# Designing a nanobody against a Cytophagales glyoxalase

The target is a glyoxalase from Cytophagales.

Target sequence: MSRLHAYLTFNGNCREAMTFYHSCFGGKIQFQTIGDSPLGNKLDPEMRQYILQASISTDHFTLMGTDMVGENDLMQGNAISIWVECKSKNELYTYYQKLAEKGEARQPVEQTFSGALLGGLTDQFEKHWLFHWRA

Starting nanobody sequence: QWQLVESGGGLVQAGGSLRLSCTASGFTFSNNHMGWYRQTAGNEREWVAFINTGGSTNYADSVKGRFTISRDNAKNTVYLQMNSLKPEDTAVYYCATVRIRLGIVKAYWGQGTPVTVSS

Predicted structure:
């Protein structure tokens, strides 16, 4: 069965960002670096640390990341947000608070007309998130 | 369209000096880490020196204290000052940069400039 994942690009700080997301969501984190490839054996040690692919796998979702190096400036945009359907009110508030730290709480957590909770933010790595919960 | 052009190689006696240059075009030079590599006949290329976008440098043990990498972002040029040259430094010298996008890594190389150090 086909699956859809978020695949996030970073300006060389993918390890820092994905480690932060892992501290928020839990799960299993994995990194594949330039140093893990045959090309990496011939490169400067600093270059070997850049992330080709990172993943966080939980029981419910996979979040992926990669570094962009030696390219035009990364453009974050404003058109895409990652929607997280939370299991509980407490989980929603916990995720929102953790991810908003050093970020921008653009849409405070509020109750919708139907009684659901929704909050939106841009995190310290300039990624956009929506957290939703409904009973 | 990314291009790197080395120059400054040649024949020099042991103990002598050479300065290699590498001029870049087709990309935003100031956003790229730059490196020097060398290759002797029958062997794989080996890393020699590295300079990041902020100007921090690193060197292979075999050249520390003898070689200096530097960059001039206004001229899109990276340099390798090679002092106290030894016959073991004889090689074709390449400059290179690395691009990473969407999990794909590419290395871009110049044509190489030969350096011969005679005893």
């Amino acid at each position: 069965m086909s699956r859809l994942h978020a695949y996030l690009t970073f300006n060389g700080n993918c390890r820092e960002a994905m480690t932060f997301y892992h501290s928020c969501f839990g799960g299993k984190i994995q990194f594949q670096t330039i140093g893990d490839s045959p090309l990496g054996n011939k490169l400067d040690p600093e270059m070997r640390q850049y992330i080709l692919q990172a993943s966080i796998s939980t029981d419910h979702f996979t979040l992926m990341g990669t570094d962009m190096v030696g390219e035009n400036d990364l453009m974050q945009g404003n058109a895409i947000s990652i929607w997280v359907e939370c299991k509980s009110k407490n989980e929603l508030y916990t995720y929102y608070q953790k991810l908003a730290e050093k970020g921008e709480a653009r849409q405070p957590v509020e109750q919708t007309f139907s009684g659901a909770l929704l909050g939106g933010l841009t995190d310290q790595f300039e990624k956009h998130w929506l957290f939703h919960w409904r009973a | 369209q990314w291009q790197l052009v080395e120059s400054g190689g040649g024949l020099v006696q042991a103990g002598g000096s050479l300065r290699l240059s590498c001029t870049a075009s087709g990309f935003t030079f100031s956003n790229n880490h730059m490196g020097w590599y060398r290759q002797t006949a029958g062997n794989e290329r080996e890393w020699v020196a590295f300079i990041n976008t902020g100007g921090s440098t690193n060197y292979a043990d075999s050249v520390k204290g003898r070689f200096t990498i530097s960059r001039d972002n206004a001229k899109n040029t990276v340099y390798l000052q090679m002092n106290s040259l030894k016959p073991e430094d004889t090689a074709v010298y390449y400059c290179a940069t690395v691009r990473i996008r969407l999990g794909i890594v590419k290395a871009y190389w110049g044509q190489g400039t030969p350096v011969t150090v005679s005893s």

All structures and outcomes here are computed predictions, with nothing measured in the lab.

## Design 1: N32E, F50Y, L102F

The binder carrying N32E, F50Y and L102F (numbered sequentially along each chain) is set against the starting design, and its predicted binding is far weaker. In the starting binder, N32 in CDR1 rests on target G70, and F50 in CDR2 lies against target D44, E46 and M47. L102 in CDR3 only grazes target Y7, T9 and T66.

The replacements add a negative charge, a hydroxyl and an aromatic ring. The variant cannot be placed reliably on the target, and no single replacement can be blamed. The starting design stays.

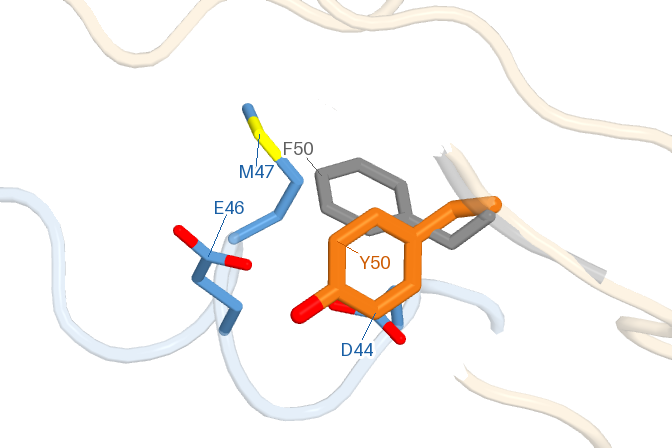
F50Y laid onto the earlier design's pose, with the old side chain gray, the new one orange and target D44, E46 and M47 blue. These views use one predicted model apiece and draw its polar contacts as dashes; the text follows the consensus of the predictions, so the two can differ.

## Design 2: I100L, R101N, G103A

By the model's reckoning, the variant with I100L, R101N and G103A is a much weaker binder than the starting design. All three positions lie in CDR3. Binder I100 nestles among target I34, Y50, L52 and V69, and its backbone hydrogen-bonds to that of V69. Binder R101 forms a salt bridge with target E71, while the backbone of binder G103 bonds to target T66.

Asparagine cannot keep the salt bridge, and alanine restricts the backbone more than glycine does. Either could matter, but no dependable complex emerges to separate the effects, and all three replacements are dropped.

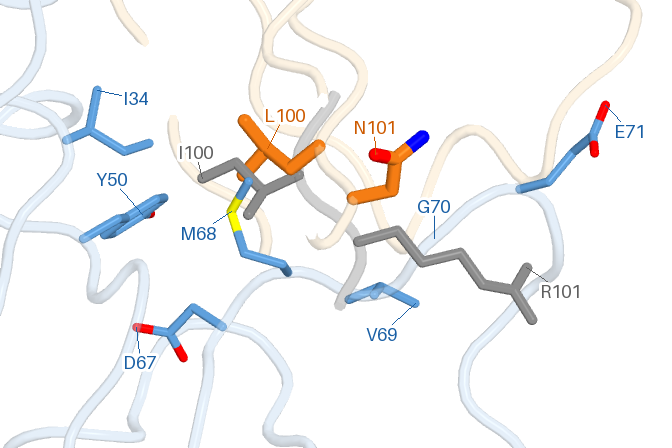
I100L and R101N, with target I34, Y50, V69 and E71 among the residues drawn.

## Design 3: N32Y, H33S, I100L

With N32Y, H33S and I100L in place, the binder is expected to bind far worse than the starting design. H33, in CDR1, originally touches target M47 and Y50 and hydrogen-bonds to that tyrosine. Serine is probably too short to do the same, while N32Y puts a large ring where the binder meets target G70. The variant's position on the target is uncertain, and the individual effects remain unresolved. None of the replacements is kept.

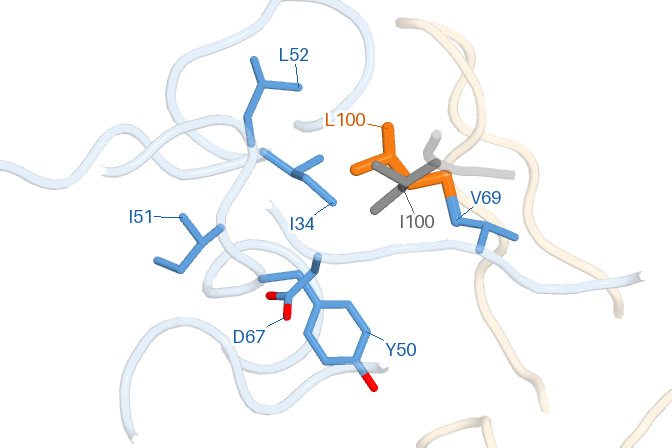
I100L among target I34, Y50, I51, L52, D67 and V69.

## Design 4: I100M

Set against the starting design, the I100M variant has far poorer predicted binding and is discarded. Methionine is still hydrophobic, but it is longer and more flexible than isoleucine and has no branch. With no reliable complex to inspect, we can only infer that the patch formed by target I34, Y50, L52 and V69 selects for shape as well as nonpolar character.

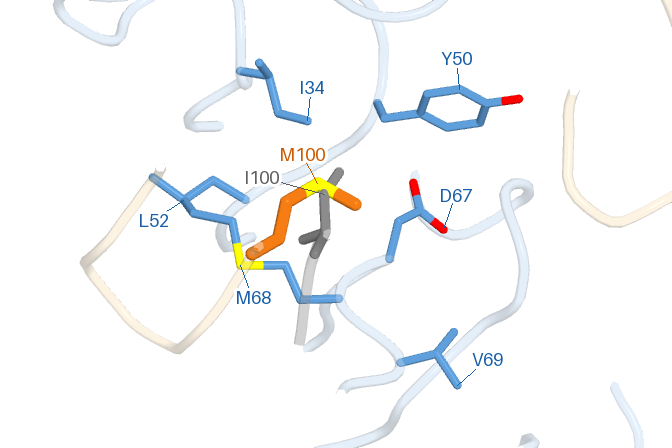
I100M beside target I34, Y50, L52, D67, M68 and V69.

## Design 5: G103W

The model rates the G103W variant a much weaker binder than the starting design. Glycine brings this part of the CDR3 backbone close enough to hydrogen-bond with target T66. Tryptophan adds great bulk and limits how the loop can turn, either of which could spoil that approach. The variant finds no convincing placement, and glycine stays.

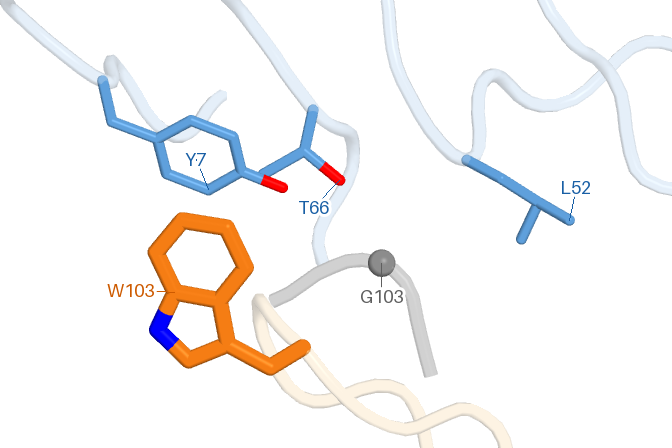
G103W laid onto the earlier design's pose, near target Y7, L52 and T66.

## Design 6: A107S

With A107S in place, predicted binding falls far below that of the starting design. The methyl group of A107, in CDR3, rests on target L39. Serine adds a hydroxyl, which may be costly to bury against a leucine side chain that offers no hydrogen bond. This remains an inference, since the new contacts cannot be modelled with confidence. Alanine is retained.

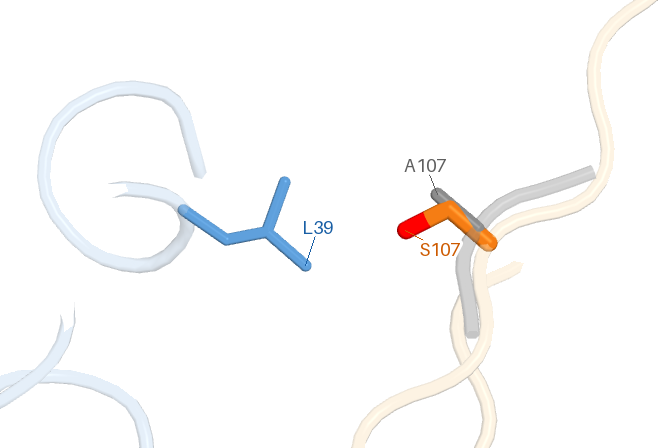
A107S laid onto the earlier design's pose, next to target L39.

## Design 7: N32R

The N32R variant is compared with the starting design, and its computed binding is far inferior. Binder N32 lies against target G70, where the lack of a side chain allows a close approach to the backbone. A long, charged arginine may not fit there, although no trustworthy structure shows this. Glutamate and tyrosine at this position also belong to losing designs, but only arginine is tested alone. The starting design is still the best design so far.

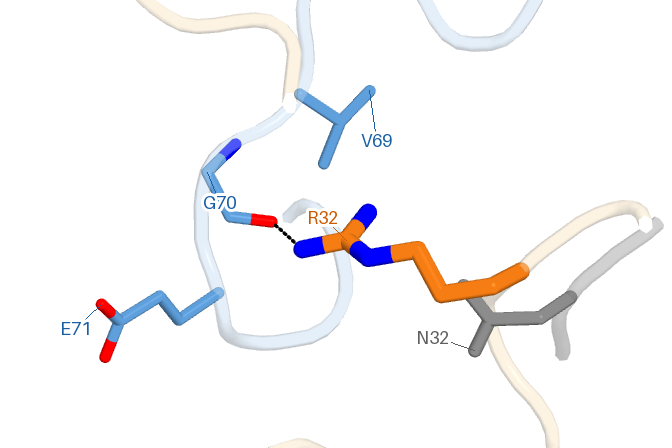
N32R alongside target V69, G70 and E71.

## Design 8: N52H, N58T, V105L

By the model's reckoning, the variant with N52H, N58T and V105L is a stronger binder than the starting design. In CDR2, N52 hydrogen-bonds to target E46. Histidine keeps that bond, adds one to target D44 and lays its ring against target E46 and M47. Nearby, binder T58 preserves the hydrogen bond that N58 makes to target D44 and also packs against that residue.

In CDR3, V105 touches target L39 and L52, whereas the longer leucine touches I34 and L39. Elsewhere, binder N31 and N32 gain contacts with target E71. Binder Y37 trades packing on target L43 for a hydrogen bond to the backbone of target K42, and binder V98 loses target M47.

Fuller packing with the hydrogen bonds preserved may explain the gain, but the credit belongs to the group. All three replacements are carried forward.

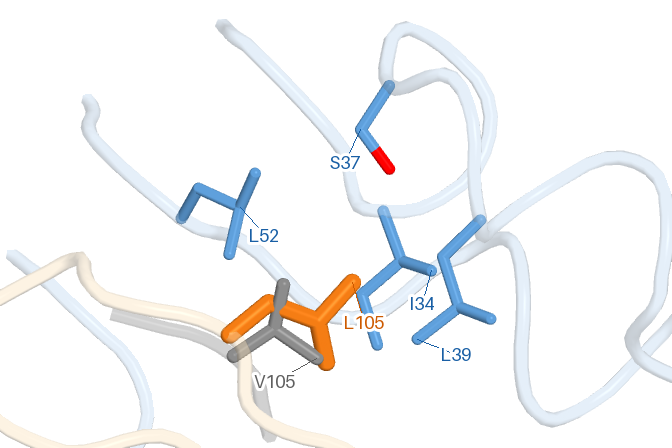
V105L with target I34, S37, L39 and L52.

## Design 9: I100L

With I100L added to design 8, the binder is predicted to bind the target better. Leucine retains isoleucine's contacts with target I34, L52 and V69, including the backbone hydrogen bond to V69, and also reaches target D67. Next door, binder R99 gains a salt bridge with target E71.

Moving the branch one carbon outward seems to improve the fit without adding volume. The same replacement appears in designs 2 and 3, so their losses probably reflect the accompanying replacements or the earlier sequence background. A losing combination can conceal a useful change. I100L is kept.

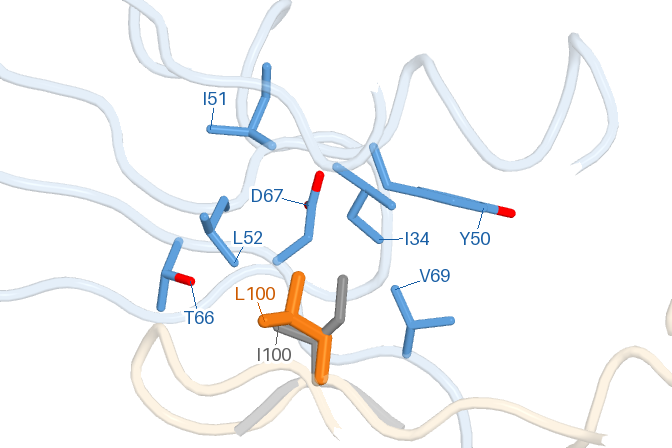
I100L with surrounding target residues, including I34, L52, D67 and V69.

## Design 10: L100W

Set against design 9, the best design so far, the L100W variant has much weaker predicted binding. Tryptophan touches target M68 but gives up leucine's contacts with target I34, L52, D67 and V69, along with the backbone hydrogen bond. Binder N31 and N32 also lose packing against the target loop from G70 to N72. The indole is apparently too large for the site, and the disturbance seems to spread to CDR1. Leucine stays.

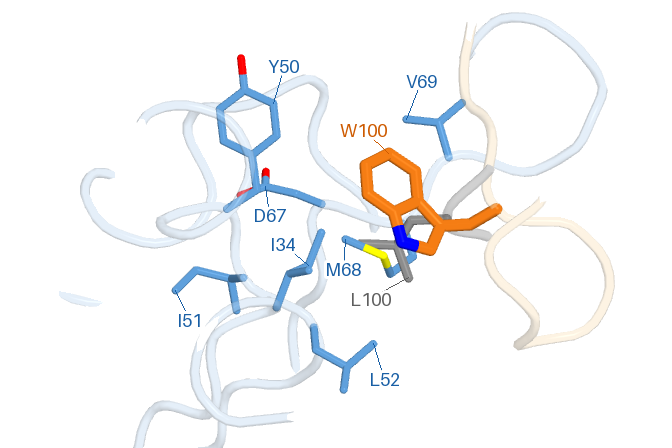
L100W with nearby target residues, including I34, L52, M68 and V69.

## Design 11: T28A, H52K, L105S

The model judges the variant with T28A, H52K and L105S a far weaker binder than design 9. T28, in CDR1, has no consistent contact with the target. Binder H52, however, bonds to target D44 and lies against E46 and M47, while binder L105 covers target I34 and L39.

Losing the ring at 52 or the hydrophobic side chain at 105 is therefore the likelier cause, though neither is isolated and the variant has no settled placement. None of the three is adopted.

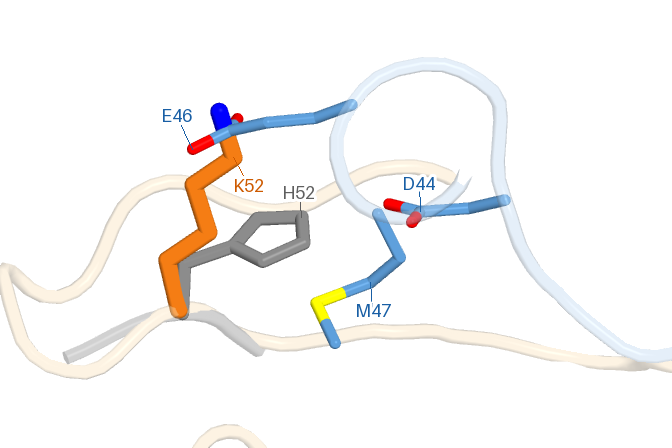
H52K laid onto the earlier design's pose, beside target D44, E46 and M47.

## Design 12: F50V

With F50V in place, the binder is expected to bind better than design 9. Phenylalanine at this CDR2 position touches target L43, D44 and M47, whereas valine touches only D44. Binder Y37, in the framework, regains its packing against target L43 and releases the backbone of target K42. Binder R101 loses its salt bridge with target E71.

These contacts do not readily explain the gain. Perhaps a smaller nonpolar side chain lets the neighbouring surfaces settle together more comfortably. F50V is carried forward, making this the best design so far.

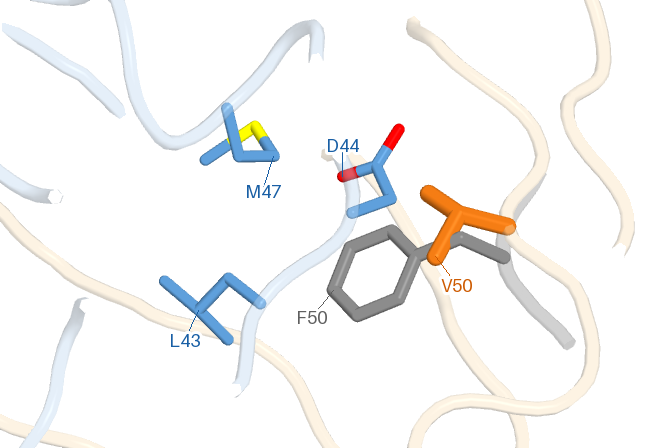
F50V with target L43, D44 and M47.

## Design 13: A107I

The A107I variant is set against design 12, and its modelled binding is far inferior. Isoleucine keeps alanine's contact with target L39 and extends to K42 and L43, and binder H33, Y37 and V98 gain contacts too. However, binder W2 loses target E71, and binder N32 loses both its packing on target G70 and its bond to the E71 backbone.

Extra bulk against the target's helix may tilt the binder away from that loop. Together with A107S, this suggests that position 107 needs to be both small and nonpolar. Alanine stays.

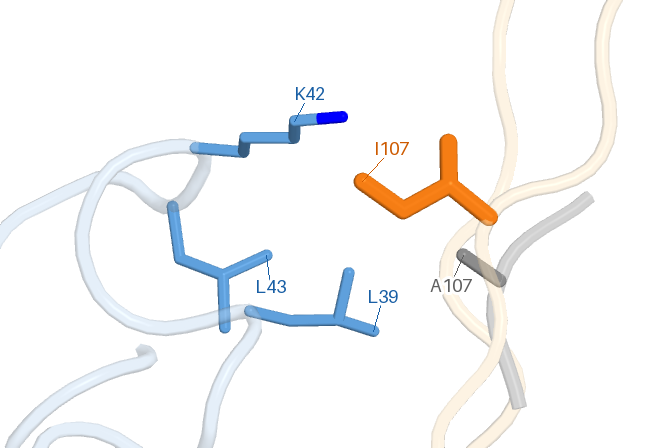
A107I next to target L39, K42 and L43.

## Design 14: V50N

By the model's estimate, the V50N variant is a much weaker binder than design 12. Valine rests against target D44, and asparagine could in principle hydrogen-bond to that aspartate, yet no credible complex results. Since both phenylalanine and valine are accommodated, the position probably favors a nonpolar side chain despite its charged neighbour. Valine is retained.

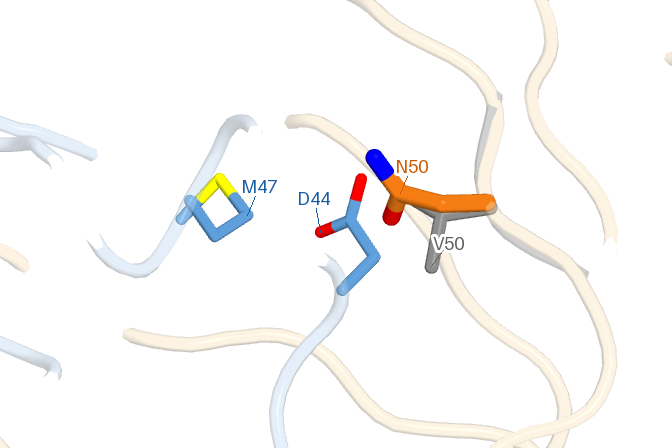
V50N laid onto the earlier design's pose, near target D44 and M47.

## Design 15: L105F

With L105F in place, the binder is predicted to bind far worse than design 12. Leucine fits against target I34 and L39. Phenylalanine is also hydrophobic, but its broad, rigid ring may crowd a site that accepts valine and leucine. The variant's placement is too uncertain to confirm this, and leucine stays.

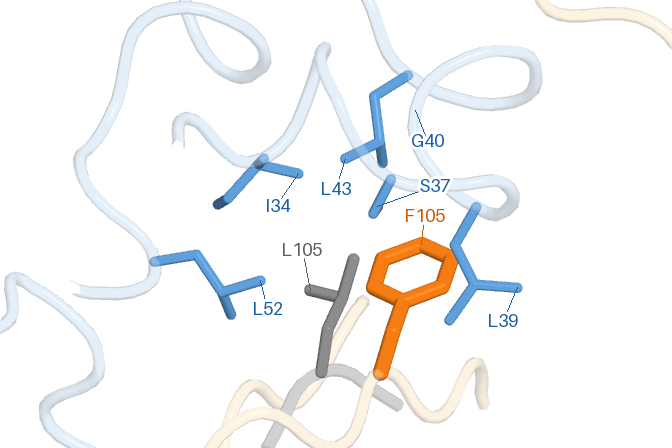
L105F among target I34, S37, L39, G40, L43 and L52.

## Design 16: N31R

Compared with design 12, the N31R variant shows a large loss in predicted binding. N31, in CDR1, lies against target E71, and their backbones share a hydrogen bond. Arginine instead forms a salt bridge with target D73. Although binder R101 gains packing on target E71, binder N32 loses its hold on target G70 and E71, and binder Y37 leaves target L43.

The new charge pair apparently cannot make up for the close backbone fit that is lost. The replacement is dropped.

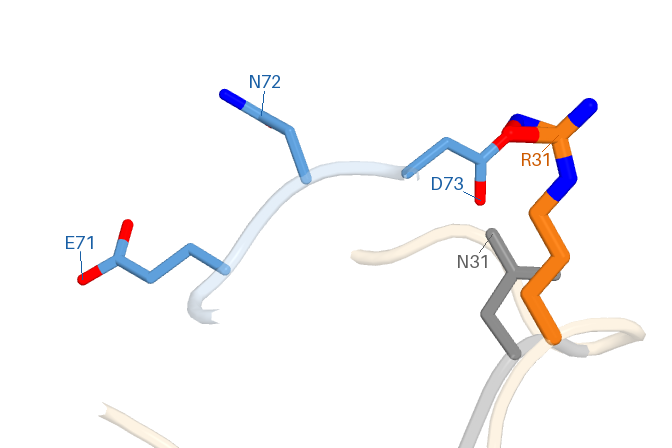
N31R alongside target E71, N72 and D73.

## Design 17: T58K

The model reckons the T58K variant a far weaker binder than design 12. Threonine both packs against target D44 and hydrogen-bonds to it. Lysine leaves that residue for a salt bridge with target E46, and binder N32 loses its bond to the backbone of target E71. Asparagine and threonine both engage target D44, so a short polar side chain seems to suit position 58 better than a long, charged one. Threonine stays.

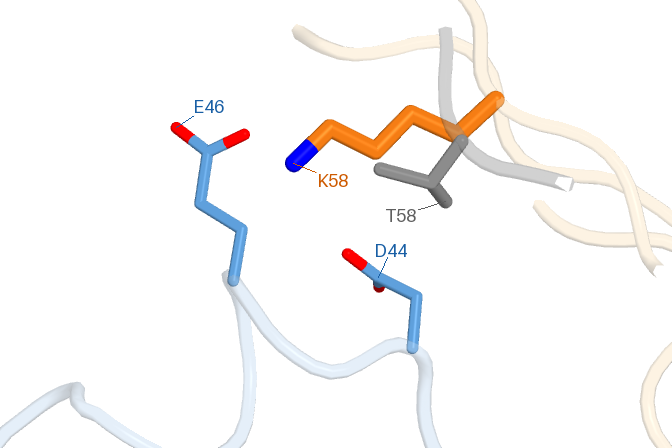
T58K with target D44 and E46.

## Design 18: L102F

With L102F in place, the binder is expected to bind about as well as design 12. Leucine and phenylalanine each rest on target Y7 and hydrogen-bond to it through their backbone, which may explain why the side chain matters little. This also hints that L102F is not the main cause of the loss in design 1, though the background differs. With no clear gain, leucine is kept.

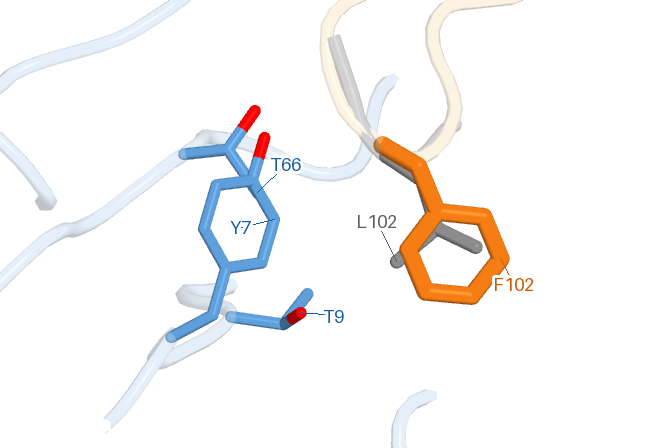
L102F near target Y7, T9 and T66.

## The best design overall

Design 12 is the best overall, with predicted binding far stronger than that of the starting design and a confidently modelled interface. It carries F50V, N52H, N58T, I100L and V105L.

Final sequence: QWQLVESGGGLVQAGGSLRLSCTASGFTFSNNHMGWYRQTAGNEREWVAVIHTGGSTTYADSVKGRFTISRDNAKNTVYLQMNSLKPEDTAVYYCATVRLRLGILKAYWGQGTPVTVSS

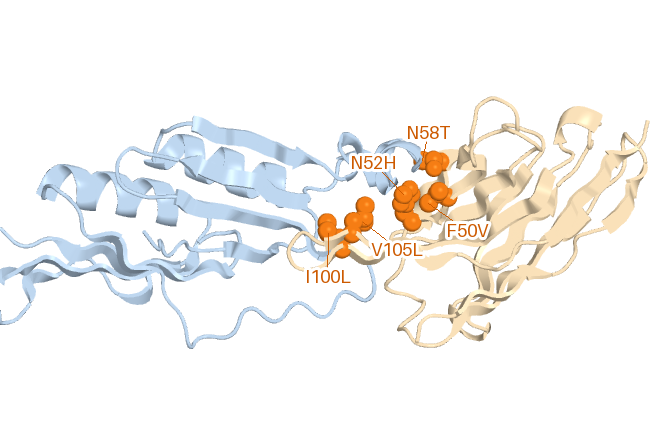
The whole final complex, with the target pale blue, the binder pale orange and the side chains that differ from the start as orange spheres.

## What this target wants from a binder

In CDR3, the predictions favor closely sized aliphatic side chains. Leucine at 100 fits among target I34, L52, D67 and V69, leucine at 105 covers target I34 and L39, and alanine at 107 meets target L39. Glycine is favored at 103, where the backbone bonds to target Y7 and T66, while position 102 accepts leucine or phenylalanine.

Around target D44, E46 and M47, the predictions favor a compact nonpolar valine at binder position 50. Beside it belong side chains that both pack and hydrogen-bond, histidine at 52 and threonine at 58, although their benefit is seen only together with V105L. Binder framework residues Y37 and W47 extend this surface over target L43 to P45.

The target loop from G70 to D73 is held by the binder's short polar N31 and N32, supported by salt bridges from R99 and R101. Several losing designs loosen these CDR1 contacts, even through replacements in other loops.

The predictions disfavor methionine or tryptophan at binder position 100, extra bulk at 103, 105 or 107, and polar side chains at 50 or 107. They also disfavor arginine at 31 or 32 and lysine at 58, despite the acidic target surface nearby. Here, preserving a close fit appears to matter more than adding a salt bridge.